User: The target is a thioredoxin-like fold domain from Alphaproteobacteria: MGAPRPAGAATEVTPEPAPAVELIVLEARGCPMCQLFRDEIAPLYRASARARQAPLRFVDIAHTDIDTLGLAAPVEVIPTVIVMRDGVEIDRLVGYTGPEIFMRAVRLMLGESP

The starting binder is an antibody Fv: VH: QVQLQESGPGLVAPSQSLSITCTVSGFERLNPATNWVRQPPGKGLEWLGMILILSFPVYNSALKSRLSISKDNSKSQVFLKMNSLHTDDTARYYCARVKRAAMDYWGQGTTLTVSS VL: DIVLTQSPASLSASVGETVTITCRASGNVGNYLAWYQQKQGKSPQLLVYYAKNLADGVPSRFSGSGSGTQYSLKINSLQPDDFGSYYCQHNEDYPPTFGGGTKLEIK

Structure prediction before any mutation:
């Protein structure tokens, strides 16, 4: 397995398929709550079984044209976690909540209907 | 079509404070980052700071103690405040929107003259 | 802070000539480099983003190139409307700094 490659023509390169569900973490450098998310929540989430089916992807809003992400509403707080299903925002978690609330919220949002 | 327009006081005495407003018109679904840039007469462009989102301003480190950037999304306005003005602060002040890591839209600029 | 050094500081050229303006960064800017044109008395206008991509409405006689710490703006077949000042700017990290500018005068 070589290094990941950007997608080219679909028939010439077979990149790893995009996950059907992903969590996009909107952040910026120098954001203290974003750093806390990376320090406290990201390792916990990435150790969970759910992370394989719905991985975290970090997006720096200073470097990315977030208009291209298919977001349902403006972003006014970071970190904000966007739940994307097949390129469409289906939910979001605004702000830093701490690990326990985050893990519970993601469980509820990803299809464990109460 | 996005448009930006700066408005400010024009002429200010030294030691006073500056407040410049950037009014954003037109629709963008998201609130893109707004930067402040100044240009002294006959000189180059100097970045002053930006606000990425409502609660996240970033400043030029040399000017940080005198600067405040804030925004009011309900009025589509971004504000630059600068305290303790010097004659060296005489410049044209621009607001600019960042998209694709570049300032793709600029206001017309407003001139500040700091003079006794 | 990343310092951008533009060369030359000023340049005179005739209509129809090809000119190249360079921008050297004191650190790698990862292609987060933009070029702006500023005509006298006007606001800057974006020409190039991500080092090589032309902004909407910019004529194809403009081109950006480079990577890492070395970048160039090339203007083929100069037109009278091309005179003014040109600035590079990076947005790799805070602060997003500008080059010192290049004044282009048409003979």

Where does it sit?

Expert: It covers target loops at Ala28 to Gly30, Ile61 to Asp65 and Leu71 to Ile78, plus helical Ile66 and Asp67. Target residues have no prefix, while H: and L: mark the antibody's heavy and light chains, each numbered sequentially. All structures and outcomes here are computed, not measured in a lab. Each mutant is built on and compared with the template, the best design so far.

User: Does the binder bind better with H:Ala33Ile?

Expert: Yes, it is predicted to, and this becomes the template. In CDR-H1, alanine makes no steady contact, whereas the longer isoleucine just reaches hydrophobic Ile61. H:Arg29 also gains salt bridges to Asp65 and Asp67, while H:Lys99 loses its bridge to Asp67, so the benefit may be partly indirect.

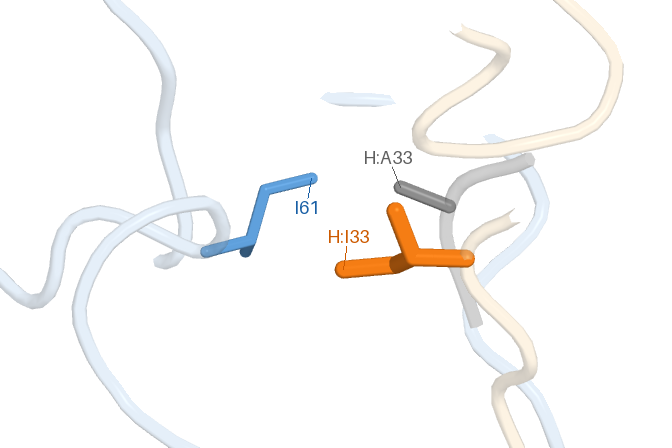
H:Ala33Ile beside Ile61, with the old side chain gray, the new one orange and target residues blue. Only one of the repeated predictions is pictured each time, with dashes for its possible hydrogen bonds; only those that persist from model to model count as bonds in the text.

User: Where does the mutant with H:Leu30Phe, L:Tyr32Arg, L:Asn91Asp and L:Glu92Arg stand?

Expert: Far behind the template, by prediction. The first three positions keep their contacts, but position 92 in CDR-L3 loses its salt bridge to Arg29 and its backbone hydrogen bond to His63. Placing a positive charge near the target's arginine is a plausible cause, though it isn't isolated.

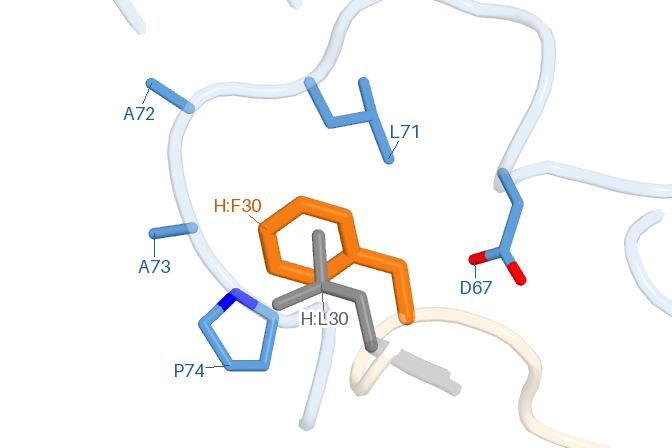
H:Leu30Phe with Asp67 and Leu71 to Pro74.

User: What would you expect from H:Ala101Gly?

Expert: Expect weaker binding. This CDR-H3 residue goes from grazing Ala62 to forming a backbone hydrogen bond with it, but the binder shifts and H:Arg29 loses both salt bridges. Glycine's flexibility may cost more than the bond returns.

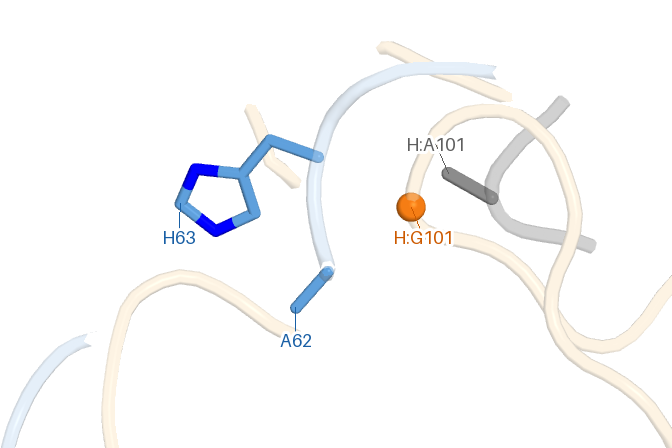
H:Ala101Gly with Ala62 and His63.

User: Do H:Arg29Leu, H:Leu30Thr, H:Asn31Ser and H:Ala101Gly make it less sticky?

Expert: Yes, far less in the prediction, with no reliable placement on the target. In the template, H:Arg29 pairs with both aspartates, H:Leu30 lies against Leu71, Ala73 and Pro74, and H:Asn31 hydrogen-bonds to Asp67 and the Val75 backbone. Replacing all three may strip too much from CDR-H1.

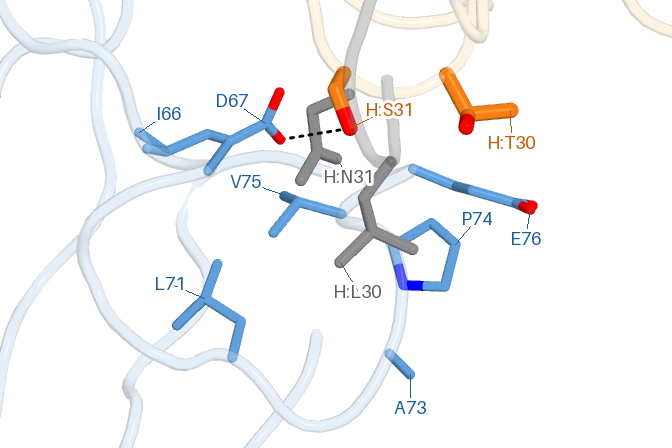
H:Asn31Ser and H:Leu30Thr with Ile66, Asp67, Leu71 and Ala73 to Glu76.

User: Is the mutant with H:Asn31Ser and H:Phe56Leu tighter or looser?

Expert: Looser, as modelled. Serine trades asparagine's bonds to Asp67 and Val75 for one to Glu76. In CDR-H2, leucine gives up the aromatic ring's packing against Ala28, Gly30, Cys31 and Ile78. The binder also moves, so the cause is hard to assign.

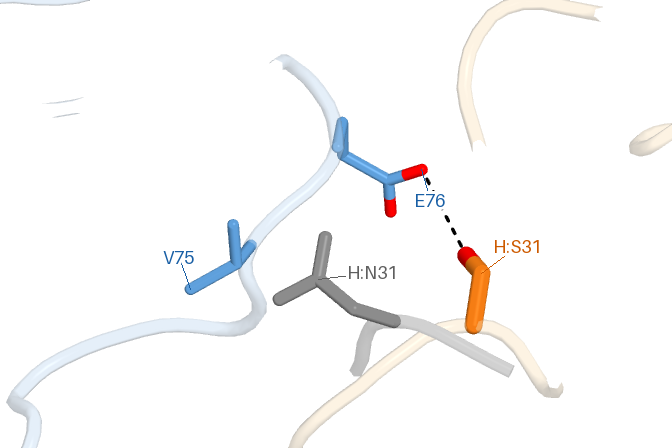
H:Asn31Ser near Val75 and Glu76, with the old binder laid onto the new pose.

User: Does it bind better with H:Arg29Leu, H:Asn31Ser, H:Leu52Ile and H:Leu54Ile?

Expert: No, predicted binding is about the same, and the template stays. The polar contacts of H:Arg29 and H:Asn31 disappear. In a shifted pose, H:Leu29 meets Pro74, H:Ile52 moves from Ala62 to Ala28 and Ile61, and H:Ile54 presses closer to Glu76. The new packing may offset the losses.

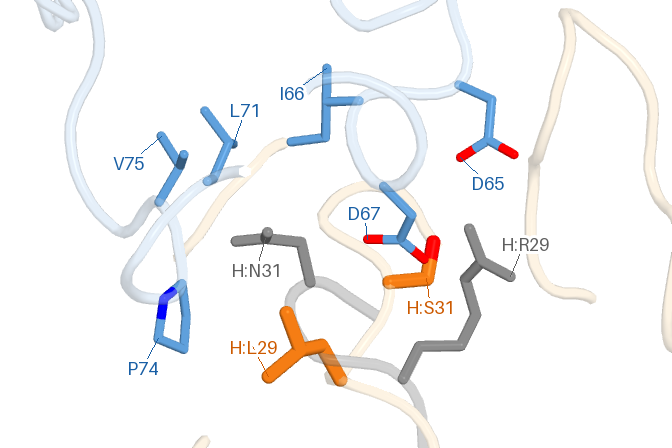
H:Asn31Ser and H:Arg29Leu with Asp65 to Asp67, Leu71, Pro74 and Val75.

User: Where do H:Asn31Asp, H:Ile33Met, L:Tyr32Arg and L:Tyr94Thr leave it?

Expert: Far behind in the prediction, without a dependable pose. Aspartate brings negative charge to a position that bonds with Asp67, and the tyrosines that rest on His63 and Arg29 are gone. Any of these could contribute, as could the change beside Ile61.

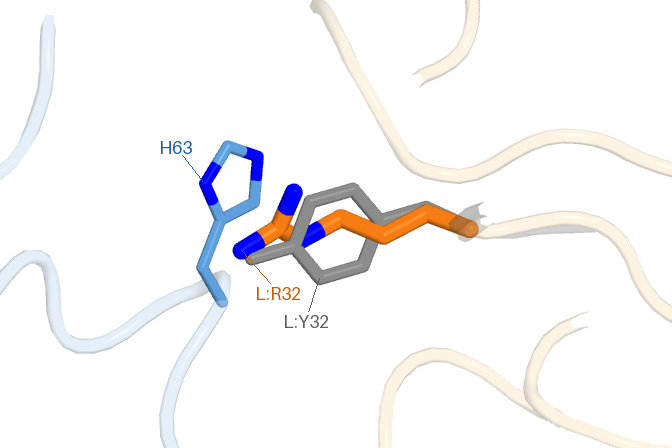
L:Tyr32Arg near His63, with the mutant laid onto the template's pose.

User: What would you expect from H:Ile53Val, H:Phe56Leu, H:Lys99Arg and L:Asn91Tyr?

Expert: Weaker binding is likely. H:Val53 keeps Val77 and Ile78 and adds Glu76, H:Arg99 gains a salt bridge to Asp65, and L:Tyr91 adds packing on Ala62. However, H:Leu56 retains only Cys31, and the shifted binder loses H:Arg29's bridges, which may outweigh those gains.

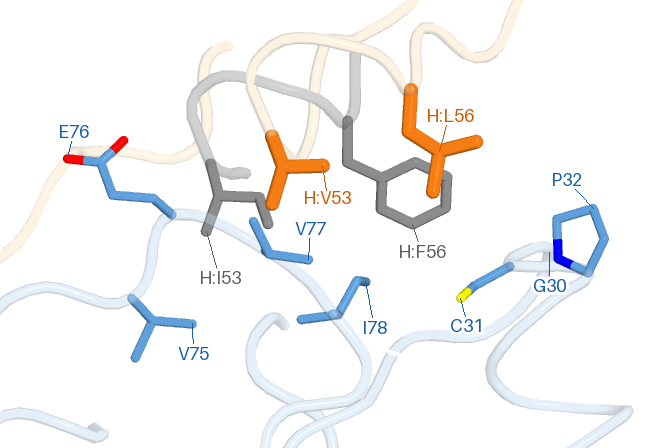
H:Ile53Val and H:Phe56Leu with Gly30 to Pro32 and Val75 to Ile78.

User: Is it less sticky with H:Ile53Val, H:Ser55Met, L:Asp93His and L:Tyr94Trp?

Expert: Yes, it is computed to be less sticky. Valine again adds Glu76, while methionine loses serine's faint contact there. In CDR-L3, histidine drops aspartate's salt bridge to Arg29, and tryptophan leaves Arg29 for Ala28 and Cys31. A poorer hold on that arginine may matter, though the pose changes too.

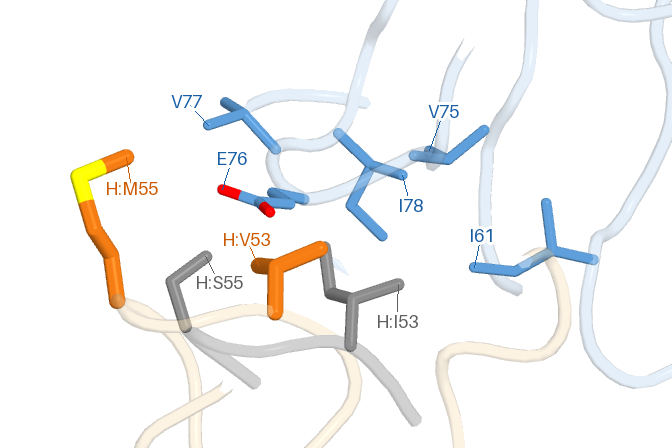
H:Ile53Val and H:Ser55Met with Ile61 and Val75 to Ile78.

User: Tighter or looser with H:Asn31Ser, H:Val98Leu and H:Ala101Gly?

Expert: Looser, the prediction says. In CDR-H3, leucine reaches Ala62, which valine does not, and glycine bonds to its backbone. But serine keeps none of asparagine's contacts, and H:Arg29's bridges break as the binder shifts. The losses in CDR-H1 seem to dominate.

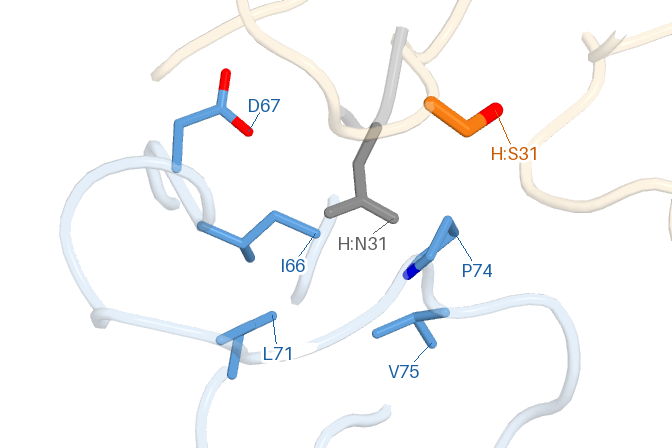
H:Asn31Ser with Ile66, Asp67, Leu71, Pro74 and Val75.

User: Does it bind better with H:Arg100Met and L:Asn91Lys?

Expert: No, it is predicted to bind far worse, and no trustworthy pose emerges. H:Arg100 only brushes Asp65, and L:Asn91 bonds to His63 through its backbone, so these contacts explain little. Removing positive charge near Asp65 or adding it near His63 could be responsible.

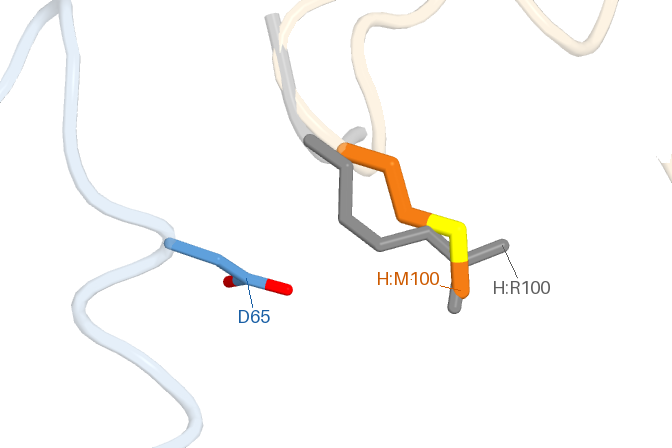
H:Arg100Met near Asp65, with the mutant laid onto the template's pose.

User: Where does the mutant with H:Asn31Ser, H:Arg100Lys and H:Ala101Gly stand?

Expert: Behind the template, as modelled. Lysine sits closer against Asp65, and glycine merely grazes Ala62, as alanine does. Serine loses asparagine's hydrogen bonds and H:Arg29 loses its bridges, again suggesting a cost in CDR-H1.

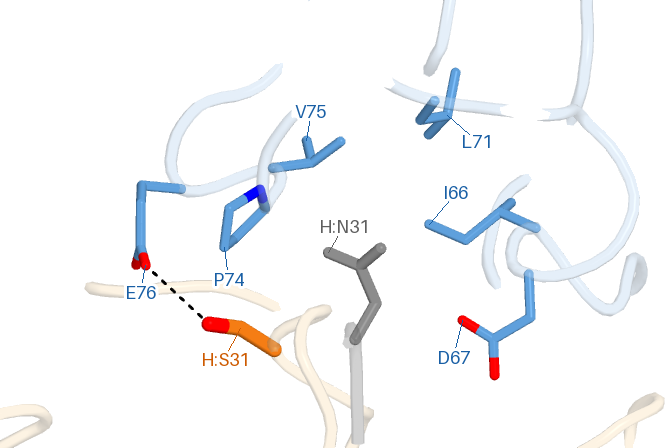
H:Asn31Ser with Ile66, Asp67, Leu71 and Pro74 to Glu76.

User: What would you expect from H:Phe56Leu with H:Val98Leu?

Expert: Expect stronger binding, and this becomes the template. H:Leu98 adds hydrophobic contact with Ala62, while H:Leu56 only skims the patch that phenylalanine covers. H:Lys99 takes over the bridges to Asp65 and Asp67 from H:Arg29. Both substitutions also appear in losing mutants, so their value seems to depend on context.

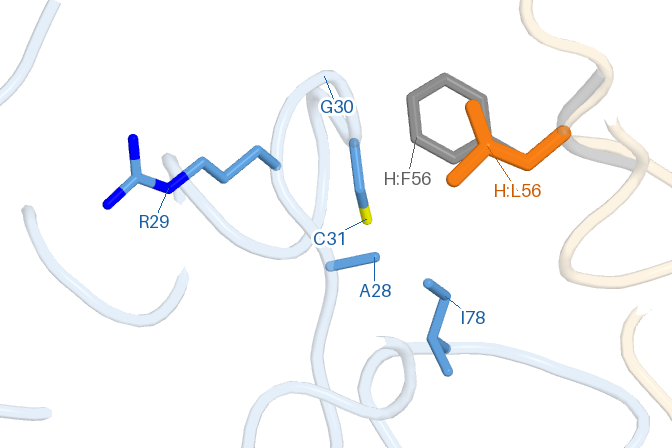
H:Phe56Leu with Ala28 to Cys31 and Ile78, with the old binder laid onto the new pose.

User: Does H:Leu30Ile make it less sticky?

Expert: Yes, by prediction. The side chain leaves Ala73 and Pro74 for Ile66 and Asp67, and neighboring H:Asn31 loses hydrogen bonds to Asp67 and Val75. Isoleucine is similarly hydrophobic but branches nearer the backbone, which probably changes how the loop sits.

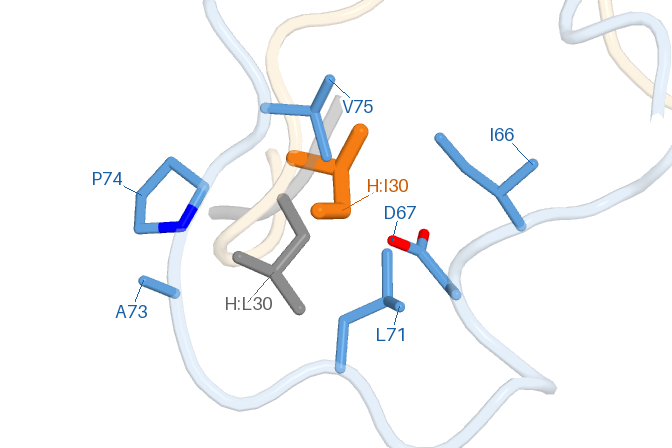
H:Leu30Ile with Ile66, Asp67, Leu71 and Ala73 to Val75.

User: Tighter or looser with H:Leu52Phe, H:Arg100Lys, L:Asp93Val and L:Tyr94Phe?

Expert: Predicted looser. H:Phe52 extends from Ile61 to Ile66 and Val75, and H:Lys100 lies against Asp65. But L:Val93 cannot form a salt bridge with Arg29, and L:Phe94, lacking the hydroxyl, loses the bond to that residue's backbone. Extra packing apparently fails to compensate.

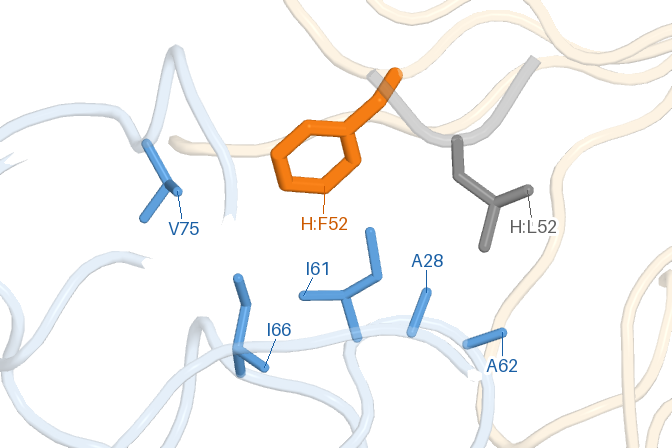
H:Leu52Phe with Ala28, Ile61, Ala62, Ile66 and Val75.

User: Does it bind better with H:Lys99Glu, L:Tyr32Trp and L:Glu92Pro?

Expert: No, far worse in the prediction, which finds no convincing pose. Glutamate would repel the two aspartates that lysine pairs with. Proline removes the charge facing Arg29 and constrains a backbone that bonds to His63, while tryptophan replaces another His63 partner. Their separate effects are unknown.

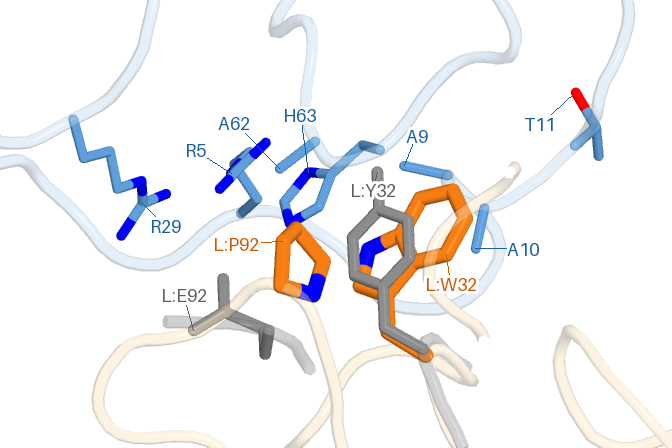
L:Tyr32Trp and L:Glu92Pro near Arg29, Ala62 and His63, with the mutant laid onto the template's pose.

User: Where do H:Leu52Ile, H:Ile53Thr and L:Pro96Tyr put it?

Expert: Ahead, as computed, making this the template. H:Ile52 adds Ala28 to its Ile61 contact, and H:Thr53 swaps Val77 for Glu76 while keeping Ile78. L:Tyr96 just reaches Ala62, where proline makes no steady contact. The binder shifts and sheds hydrogen bonds to Asp67 and His63, so improved fit is only a tentative explanation.

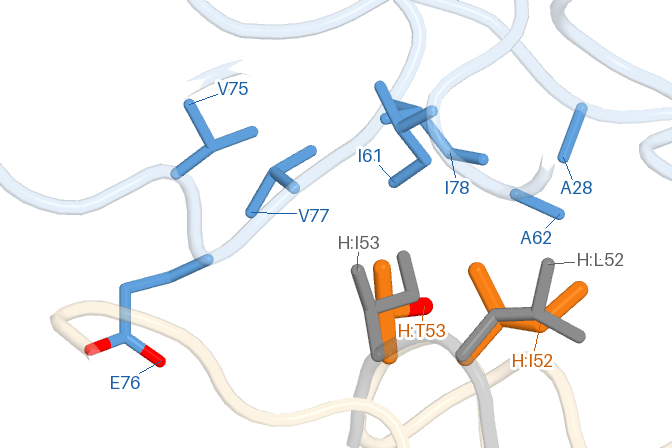
H:Ile53Thr and H:Leu52Ile with Ala28, Ile61, Ala62 and Val75 to Ile78.

User: What would you expect from H:Thr53Asn, H:Arg100Lys, L:Asn91Ser and L:Tyr94Thr?

Expert: Stronger binding is expected, and all four are kept. H:Asn53 leaves Ile78 and hydrogen-bonds to the Val75 backbone, a good use for an amide. H:Lys100 and L:Ser91 preserve the contacts with Asp65 and His63, while L:Thr94 gives up tyrosine's bond to Arg29. The pose shifts, and no single substitution can take the credit.

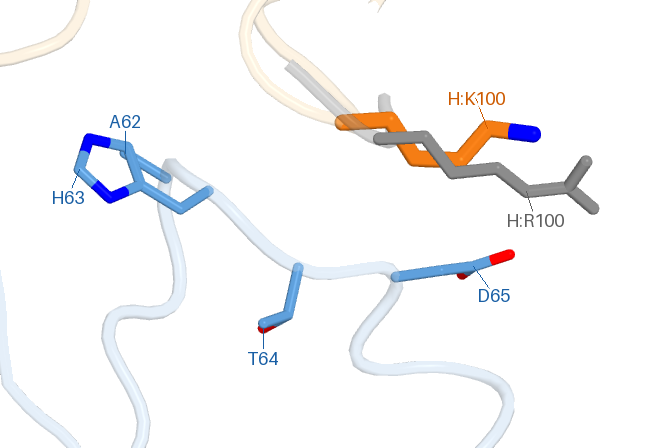
H:Arg100Lys with Ala62 to Asp65.

User: Which design is best overall?

Expert: That last mutant, which is predicted to bind far better than the starting antibody, with a confidently modelled interface: VH: QVQLQESGPGLVAPSQSLSITCTVSGFERLNPITNWVRQPPGKGLEWLGMIINLSLPVYNSALKSRLSISKDNSKSQVFLKMNSLHTDDTARYYCARLKKAAMDYWGQGTTLTVSS VL: DIVLTQSPASLSASVGETVTITCRASGNVGNYLAWYQQKQGKSPQLLVYYAKNLADGVPSRFSGSGSGTQYSLKINSLQPDDFGSYYCQHSEDTPYTFGGGTKLEIK

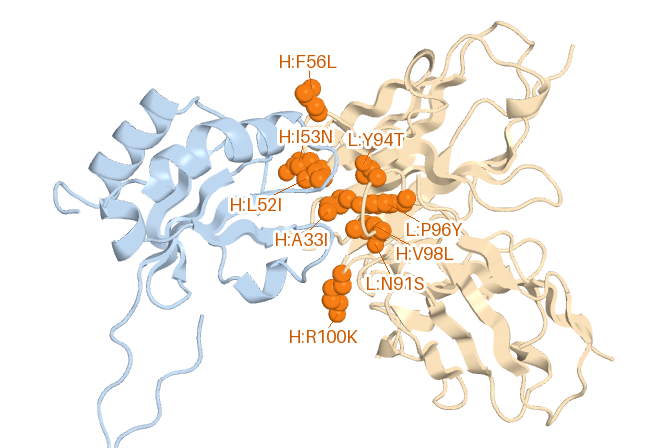
The final complex, with the target pale blue, the binder pale orange and side chains that differ from the start as orange spheres.

User: What does this target want from a binder?

Expert: The predictions favor aliphatic side chains on its hydrophobic patches: H:Leu30 against Ile66, Leu71, Ala73 and Pro74, and H:Ile33, H:Ile52 and H:Leu98 around Ile61 and Ala62. Along Val75 to Ile78, they favor hydrogen bonds to the target backbone, supplied by H:Asn53, H:Ser55 and the main chain of H:Leu54.

They also favor complementary charge, with H:Lys99 and H:Lys100 facing Asp67 and Asp65, and L:Glu92 and L:Asp93 facing Arg29. His63 is held by L:Tyr32, L:Tyr50 and the backbone of L:Ser91 and L:Glu92.

They argue against isoleucine at H:30 and glycine at H:101, each unfavorable on its own. Removing or reversing those complementary charges, or replacing L:Tyr32 or H:Asn31, also looks risky, though that evidence comes only from combined substitutions.